# Side-chain swaps in a minibinder against a Pallidibacillus WYL domain-containing protein

The starting design is an 86-residue helical minibinder that meets its target, a WYL domain-containing protein from Pallidibacillus, through two helices and a loop. The target sequence used here may represent a single domain of that protein.

Target: MQGLLIKCAVDKKPVEIIYQSKKGTISQRTILIKKVNQQQILAYCYQKRQIRSFIIEQILAVQPVKKRFTTPA

Starting design: SEEERLVRRLMRILGSGDAALARAIIAGVRKSPEFRRSARRILRRKFGVSEREVDELFRRMRRLSSPVYFEARQARRLARILESMQ

Folding the sequences together gives this model.
């Protein structure tokens, strides 16, 4: 998982993640990953239009973006 | 697309408007034998899906060619979510 996320960050490629919050809510997020450490990622979330942290252990799946997204300024 | 049709079908079966959950289930069925076994039992027992319909659904899901990474360690967590619905 972490290696895949690092590659996406280096390549500056948006990805879709399926993410479970601590409260158990499952959501699909389109993100542009900025930084990755062992526990979390810092990423621009297209749905929220802001930078968010995501806990790596709460990421259920990662898949390519089927729709093009522009990189935010 | 076939994936979108499967998402909608699964949402109807689950009685849920949660497309993200449906996509997680499809990813798990495609990539995790452990999750696939659990999902089959749950769909049959809890949601009343016939064995024939489950076989068809899973066959269609596994034929999808789009890339996906599913975190195998999450198979039990996703199964618990599915079991707890309603």

All structures are computer models, and every effect on binding is a prediction drawn from those models rather than a measurement.

In binder helix 2, Ala20 rests on the target strand residues Ile26, Ser27 and Gln28, Arg23 hydrogen-bonds to target Gln28, and Ala24 touches target Ile18. The binder loop runs along another target strand, with Pro67 against target Pro64 and Val68 against target Gln63. Binder Tyr69 packs on target Met1 and Leu4 and hydrogen-bonds to the Met1 backbone. The main chains of binder Tyr69 and Glu71 pair with those of target Val62 and Leu60, respectively.

From binder helix 5, Gln74 and Arg77 both hydrogen-bond to the backbone of target Glu57. Gln74 also lies against target Leu60, Arg77 packs on and hydrogen-bonds to target Gln20, and Ile81 meets target Ile26.

Each variant is built on the current lead, the best design up to that point, and compared with it. All swaps are in the binder.

## 1. R23M+L78Y

R23M+L78Y gives a much lower predicted affinity than the starting design. No reliable pose emerges, so new contacts cannot be described. Methionine in helix 2 cannot reproduce the hydrogen bond from binder Arg23 to target Gln28. In helix 5, tyrosine adds bulk where binder Leu78 only grazes target Ile26 and Leu60. Either swap could be responsible, and neither is kept.

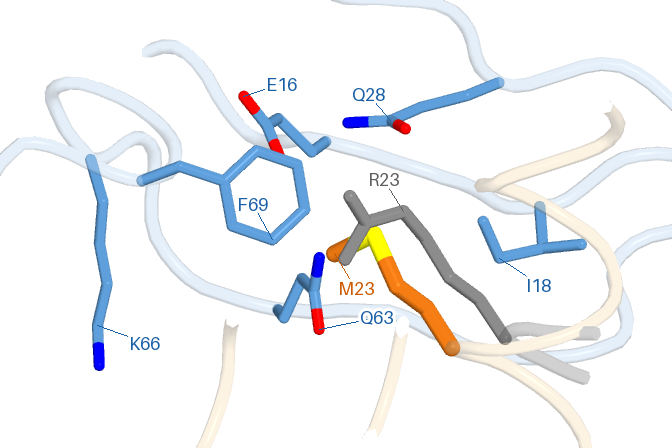
R23M near target Glu16, Ile18, Gln28, Gln63, Lys66 and Phe69, with the old side chain in gray, the new one in orange and target residues in blue. The close-ups each come from a single predicted structure, whose polar contacts are dashed; a bond that most other predictions lack is treated as absent in the text.

## 2. A19P

With A19P, predicted affinity is essentially unchanged. Binder position 19 lies at the start of helix 2 and has no persistent target contact as either alanine or proline. The first turn of a helix usually accommodates proline, which may explain the tolerance. The starting design remains the current lead.

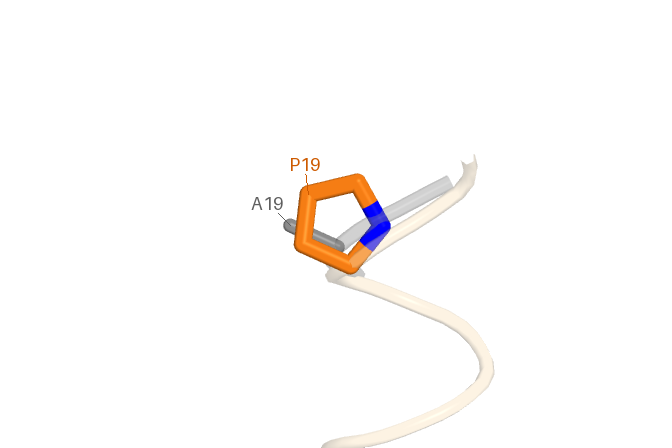
A19P, with no target residue near enough to be drawn.

## 3. A24V

Predicted affinity is higher with A24V. Binder Ala24, in helix 2, reaches only target Ile18, whereas valine reaches both Ile18 and Leu60. Its two extra methyl groups plausibly fill space between these hydrophobic strand residues, enough to outweigh the loss of packing between binder Arg77 and target Gln20. This variant becomes the current lead.

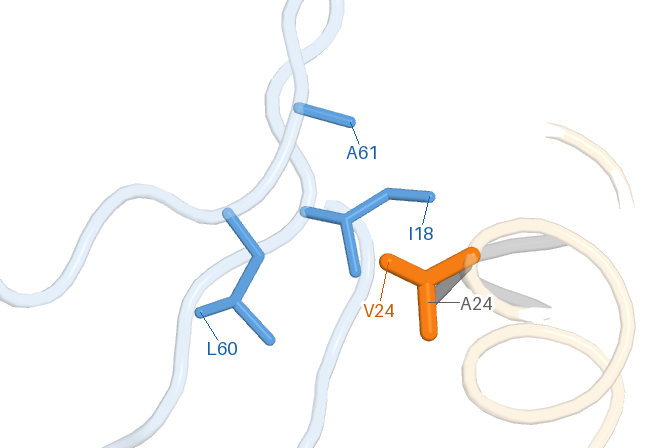
A24V beside target Ile18, Leu60 and Ala61.

## 4. P67S

P67S lowers predicted affinity. Serine at this binder loop position still sits against target Pro64, as proline does, so the contacts do not account for the drop. A small polar side chain may offer less surface to the target's proline ring. Binder Pro67 is retained.

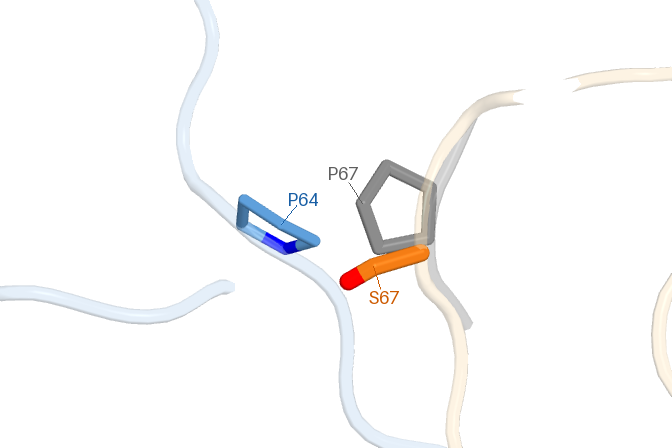
P67S next to target Pro64.

## 5. E71L+I81D

For E71L+I81D, predicted affinity is lower. In the current lead, binder Glu71 lies against target Met1. Leucine instead contacts target Glu57 and Leu60, while preserving the main-chain hydrogen bond to Leu60. In binder helix 5, Asp81 gives up isoleucine's packing on target Ile26 and forms a hydrogen bond to target Gln20. Trading a hydrophobic contact for a charged group that is costly to dehydrate could explain the result, but the loop swap may contribute too. Both are dropped.

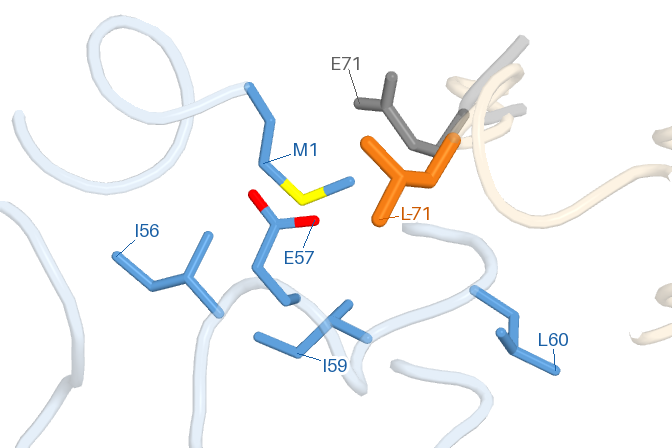
E71L among target Met1, Ile56, Glu57, Ile59 and Leu60.

## 6. L21W+R73H

The pair L21W+R73H has a far lower predicted affinity. The model finds no dependable placement for this binder. Before the swaps, binder Leu21 in helix 2 just brushes target Ile26, and binder Arg73 in helix 5 has no consistent target partner. Tryptophan may be too large for the space beside Ile26, although there is no pose to check this against and histidine cannot be cleared of blame. The current lead stands.

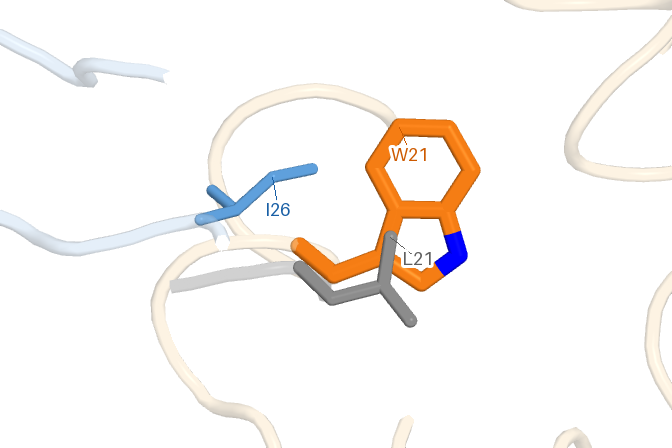
L21W close to target Ile26.

## 7. D18S+Q74E

Predicted affinity is much lower for D18S+Q74E. At binder position 18, in the loop before helix 2, serine makes as little contact with target Ile26 as aspartate does. Binder Glu74 stays against target Leu60 but loses glutamine's hydrogen bond to the backbone of target Glu57. A carboxylate cannot donate to a backbone carbonyl, and it brings negative charge near an acidic target residue. That mismatch is a plausible cause, though the swaps are not tested separately. Neither is carried forward.

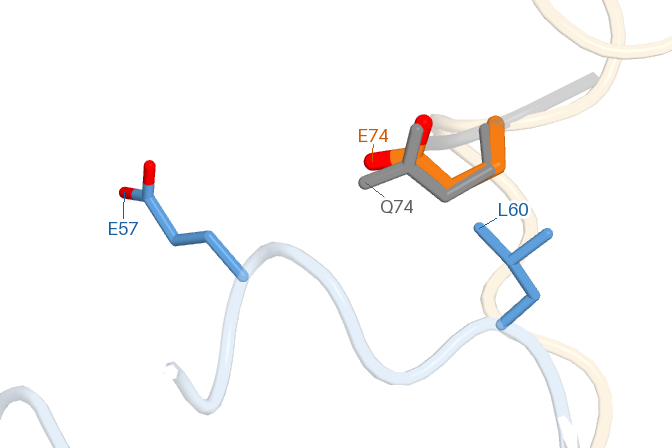
Q74E alongside target Glu57 and Leu60.

## 8. P67Q+E71M

P67Q+E71M yields a lower predicted affinity, and the pair is discarded. Both binder loop positions keep their partners. Gln67 lies on target Pro64, while Met71 retains the contact with target Met1 and the main-chain bond to target Leu60, adding some packing on the latter. Elsewhere, binder Glu3 gains a salt bridge to target Lys66, but binder Arg23 also comes close to that positive charge. These mixed changes give no clear explanation.

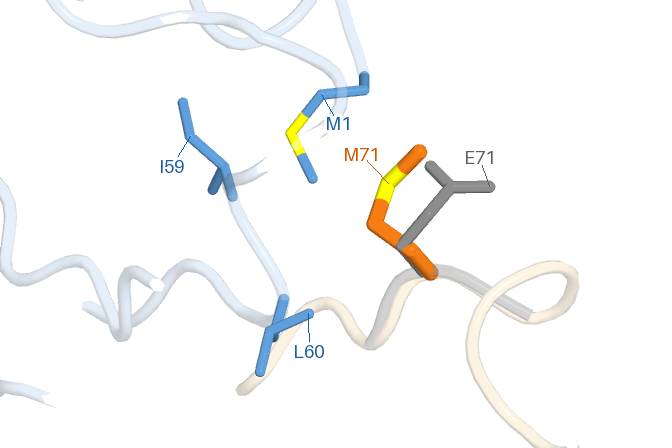
E71M with target Met1, Ile59 and Leu60.

## 9. A20P

A20P gives a higher predicted affinity. Proline covers the same target residues as alanine, namely Ile26, Ser27 and Gln28, so the gain does not come from a new partner. Binder position 20 is in the first turn of helix 2, where the ring may steady the backbone and fit more closely against the target strand. The current lead now carries A20P+A24V.

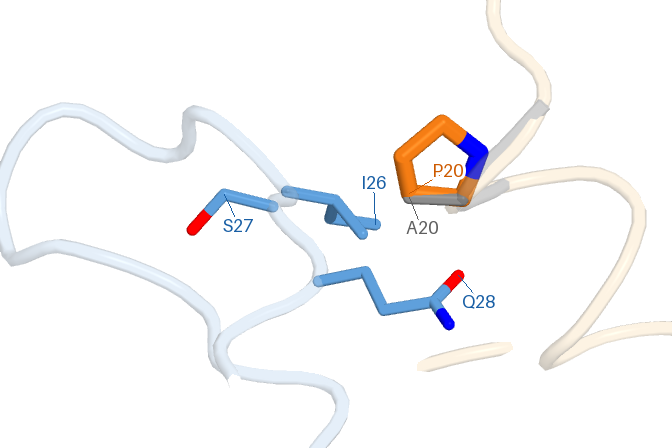
A20P against target Ile26, Ser27 and Gln28.

## 10. P67E

P67E leaves predicted affinity about level. Glutamate preserves the binder loop's contact with target Pro64, perhaps through its methylene groups. Proline's rigidity therefore seems dispensable here, even though serine is unfavorable. With no gain, the swap is not adopted.

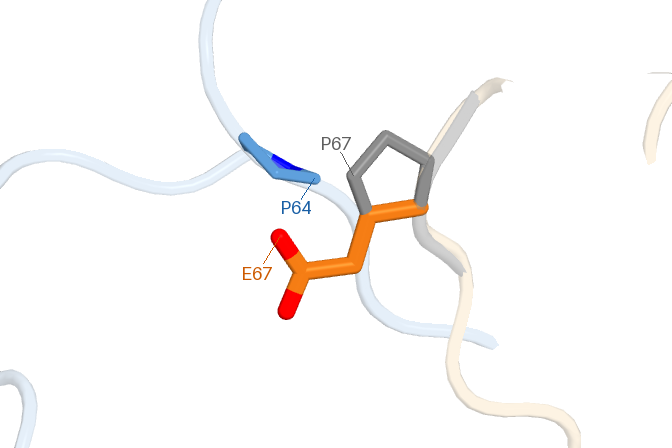
P67E beside target Pro64.

## 11. E71D+Q74A

The variant E71D+Q74A shows a higher predicted affinity. This comes despite the loss of hydrogen bonds at both positions. Binder Asp71 no longer pairs with the main chain of target Leu60 and only skims target Met1. Binder Ala74 still packs on Leu60 but cannot bond to the backbone of target Glu57.

New packing appears along binder helix 5, with Arg73 on target Glu57, Arg77 on target Leu60 and Ile81 on target Gln20. The shorter side chains may let this helix settle closer, although neither swap can be credited alone. The result also suggests that the missing hydrogen bond is not enough to explain variant 7. Both swaps enter the current lead.

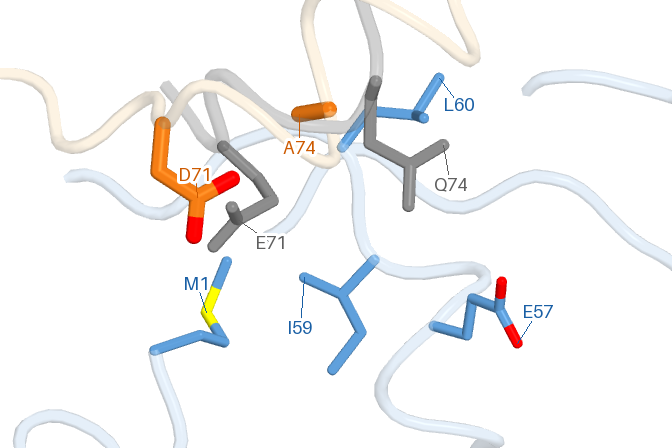
Q74A and E71D near target Met1, Glu57, Ile59 and Leu60.

## 12. P67E

Applied to the updated current lead, P67E again makes little difference to predicted affinity. Both glutamate and proline rest on target Pro64, so the tolerance at this loop position survives the nearby swaps. The binder keeps Pro67.

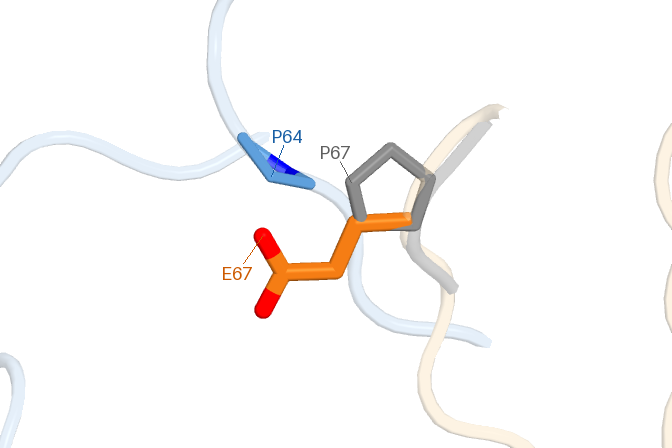
P67E adjacent to target Pro64.

## 13. P20A

With the reversion P20A, predicted affinity is lower. In this background, alanine in helix 2 touches target Ile26 and Ser27 but no longer reaches Gln28. Binder Leu21, Arg73 and Ala74 also lose their packing on target Ile26, Glu57 and Leu60, respectively. The main-chain bond from binder Asp71 to target Leu60 returns without making up the difference. Proline appears to help seat both helices, and it stays.

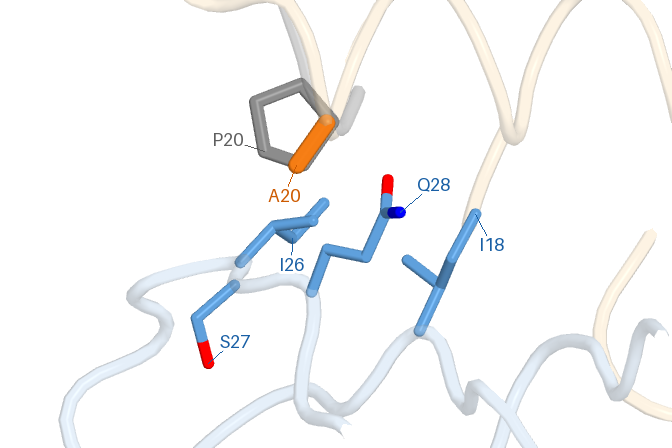
P20A with target Ile18, Ile26, Ser27 and Gln28.

## 14. P20S+L21R

P20S+L21R brings a much lower predicted affinity. In binder helix 2, Ser20 keeps contact with target Ile26 and Ser27 and replaces proline's packing on target Gln28 with a hydrogen bond to its backbone. Binder Arg21 still lies on Ile26, but puts a charged side chain where leucine offers a hydrophobic match.

Binder Arg73 loses its packing on target Glu57, and binder Ala74 and Arg77 lose theirs on target Leu60. Arg77 packs on target Gln20 instead, and binder Asp71 regains its main-chain bond to Leu60. The pattern resembles P20A, so losing proline probably contributes, with serine or arginine adding a further cost. The variant is set aside.

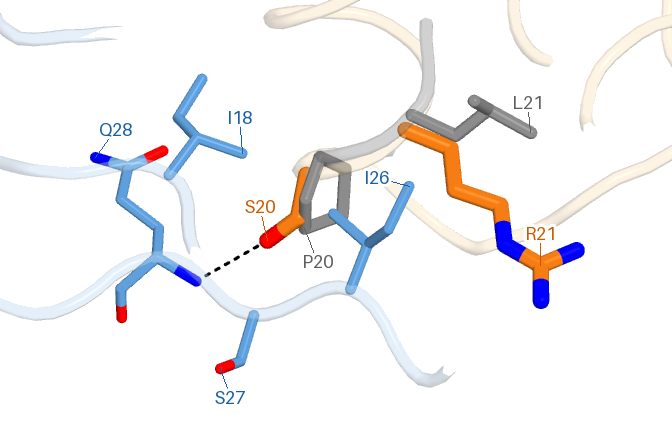
P20S and L21R facing target Ile18, Ile26, Ser27 and Gln28.

## 15. F70Y

Predicted affinity is far lower with F70Y. The swap adds only a hydroxyl, and either ring at this binder loop position makes marginal contact with target Leu60 and Ala61. Yet binder Leu21, Arg73 and Ala74 lose their packing on target Ile26, Glu57 and Leu60, respectively. A salt bridge from binder Glu3 to target Lys66 and the restored main-chain bond from binder Asp71 to target Leu60 do not compensate. The hydroxyl may disturb how the loop supports the helices, though its direct contacts reveal no cause. Binder Phe70 remains.

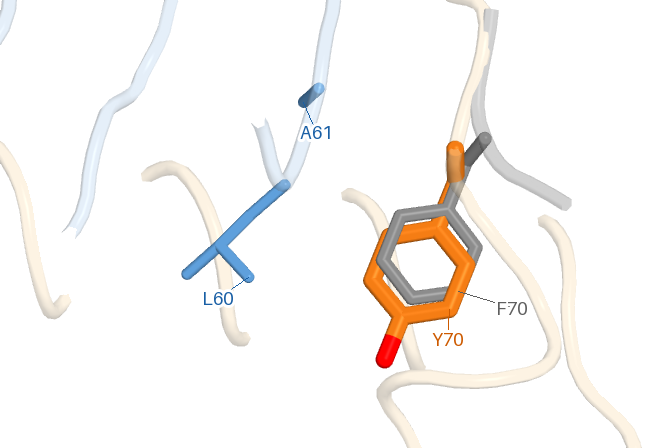
F70Y near target Leu60 and Ala61.

## 16. D18N+R73I

For D18N+R73I, predicted affinity is higher. Binder Asp18 barely reaches target Ile26, whereas asparagine hydrogen-bonds to its backbone. An amide can donate a hydrogen bond where a carboxylate cannot, which suits an exposed strand edge. In helix 5, binder Arg73 packs on target Glu57 and bonds to the backbones of target Glu57 and Ile59, while isoleucine keeps only a faint contact with Glu57. The new bond at position 18 is an appealing explanation, but the two effects cannot be separated. This variant becomes the current lead.

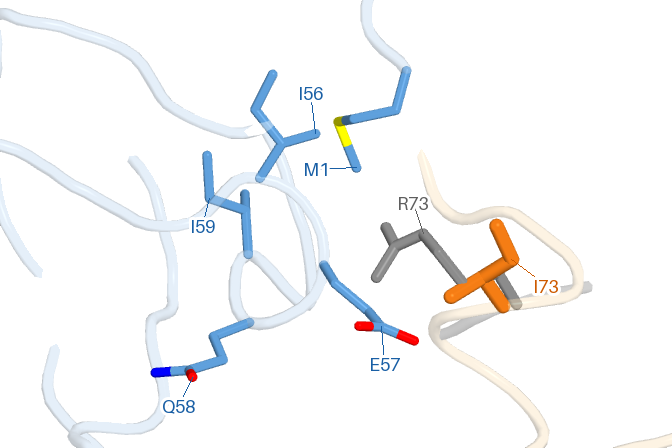
R73I beside target Met1, Ile56, Glu57, Gln58 and Ile59.

## 17. D71Y

D71Y results in a much lower predicted affinity. The binder also shifts on the target. Where binder Asp71 skims target Met1, tyrosine packs on target Ile18 and Gln28 and hydrogen-bonds to Gln28. Binder Phe70 moves onto target Glu16, Ile17 and Ile18. Meanwhile, binder Val24 leaves target Ile18 and Leu60, and binder Pro67 leaves target Pro64. The aromatic ring seems to favor another arrangement at the expense of established packing, and the swap is not kept.

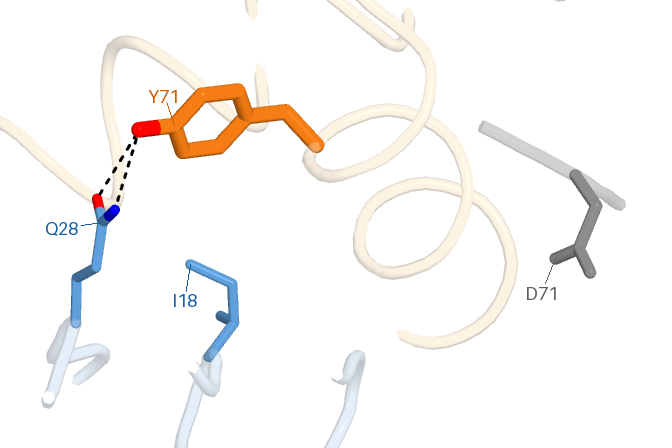
D71Y near target Ile18 and Gln28, with the previous binder superimposed on the new pose.

## The final design and what the target favors

The best design is variant 16, which carries D18N+A20P+A24V+E71D+R73I+Q74A. Its interface is modelled with confidence, and its predicted affinity is much higher than that of the starting design.

Final design: SEEERLVRRLMRILGSGNAPLARVIIAGVRKSPEFRRSARRILRRKFGVSEREVDELFRRMRRLSSPVYFDAIAARRLARILESMQ

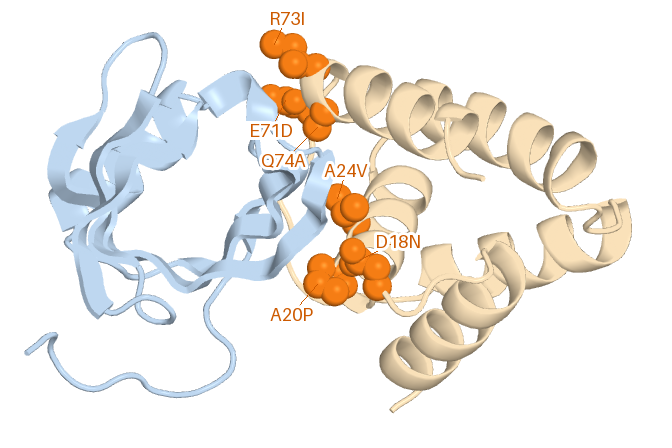
The complete final complex, with the target in pale blue, the binder in pale orange and side chains that differ from the start as orange spheres.

The predictions favor compact, nonpolar side chains over the target's hydrophobic strand residues. In binder helix 2, this means Pro20 on target Ile26, Ser27 and Gln28, Leu21 on Ile26, and Val24 spanning target Ile18 and Leu60. In binder helix 5, it means Ala74 on target Leu60 and Ile81 on target Gln20 and Ile26. Only the preferences for Pro20 and Val24 among these rest on single swaps.

Polar groups appear best placed where they meet a matching partner. Binder Asn18 bonds to the backbone of target Ile26, and binder Arg77 bonds to target Gln20 and the Glu57 backbone while packing on target Gln58 and Leu60. In the binder loop, Val68 covers target Gln63, and Tyr69 holds target Met1, Leu4 and the Val62 main chain. Binder Val68, Tyr69 and Arg77 persist at the interface but are never varied. Binder position 67, on target Pro64, accepts proline or glutamate, and the short Asp71 is favored together with Ala74.

The predictions disfavor serine at binder position 67, tyrosine at 70 or 71, and a return to alanine at 20. Paired swaps suggest, less firmly, avoiding tryptophan or arginine at binder position 21, acidic residues at 74 or 81, and R23M together with L78Y. Overall, the models favor close seating of both binder helices over an added hydrogen bond or salt bridge that comes with poorer packing.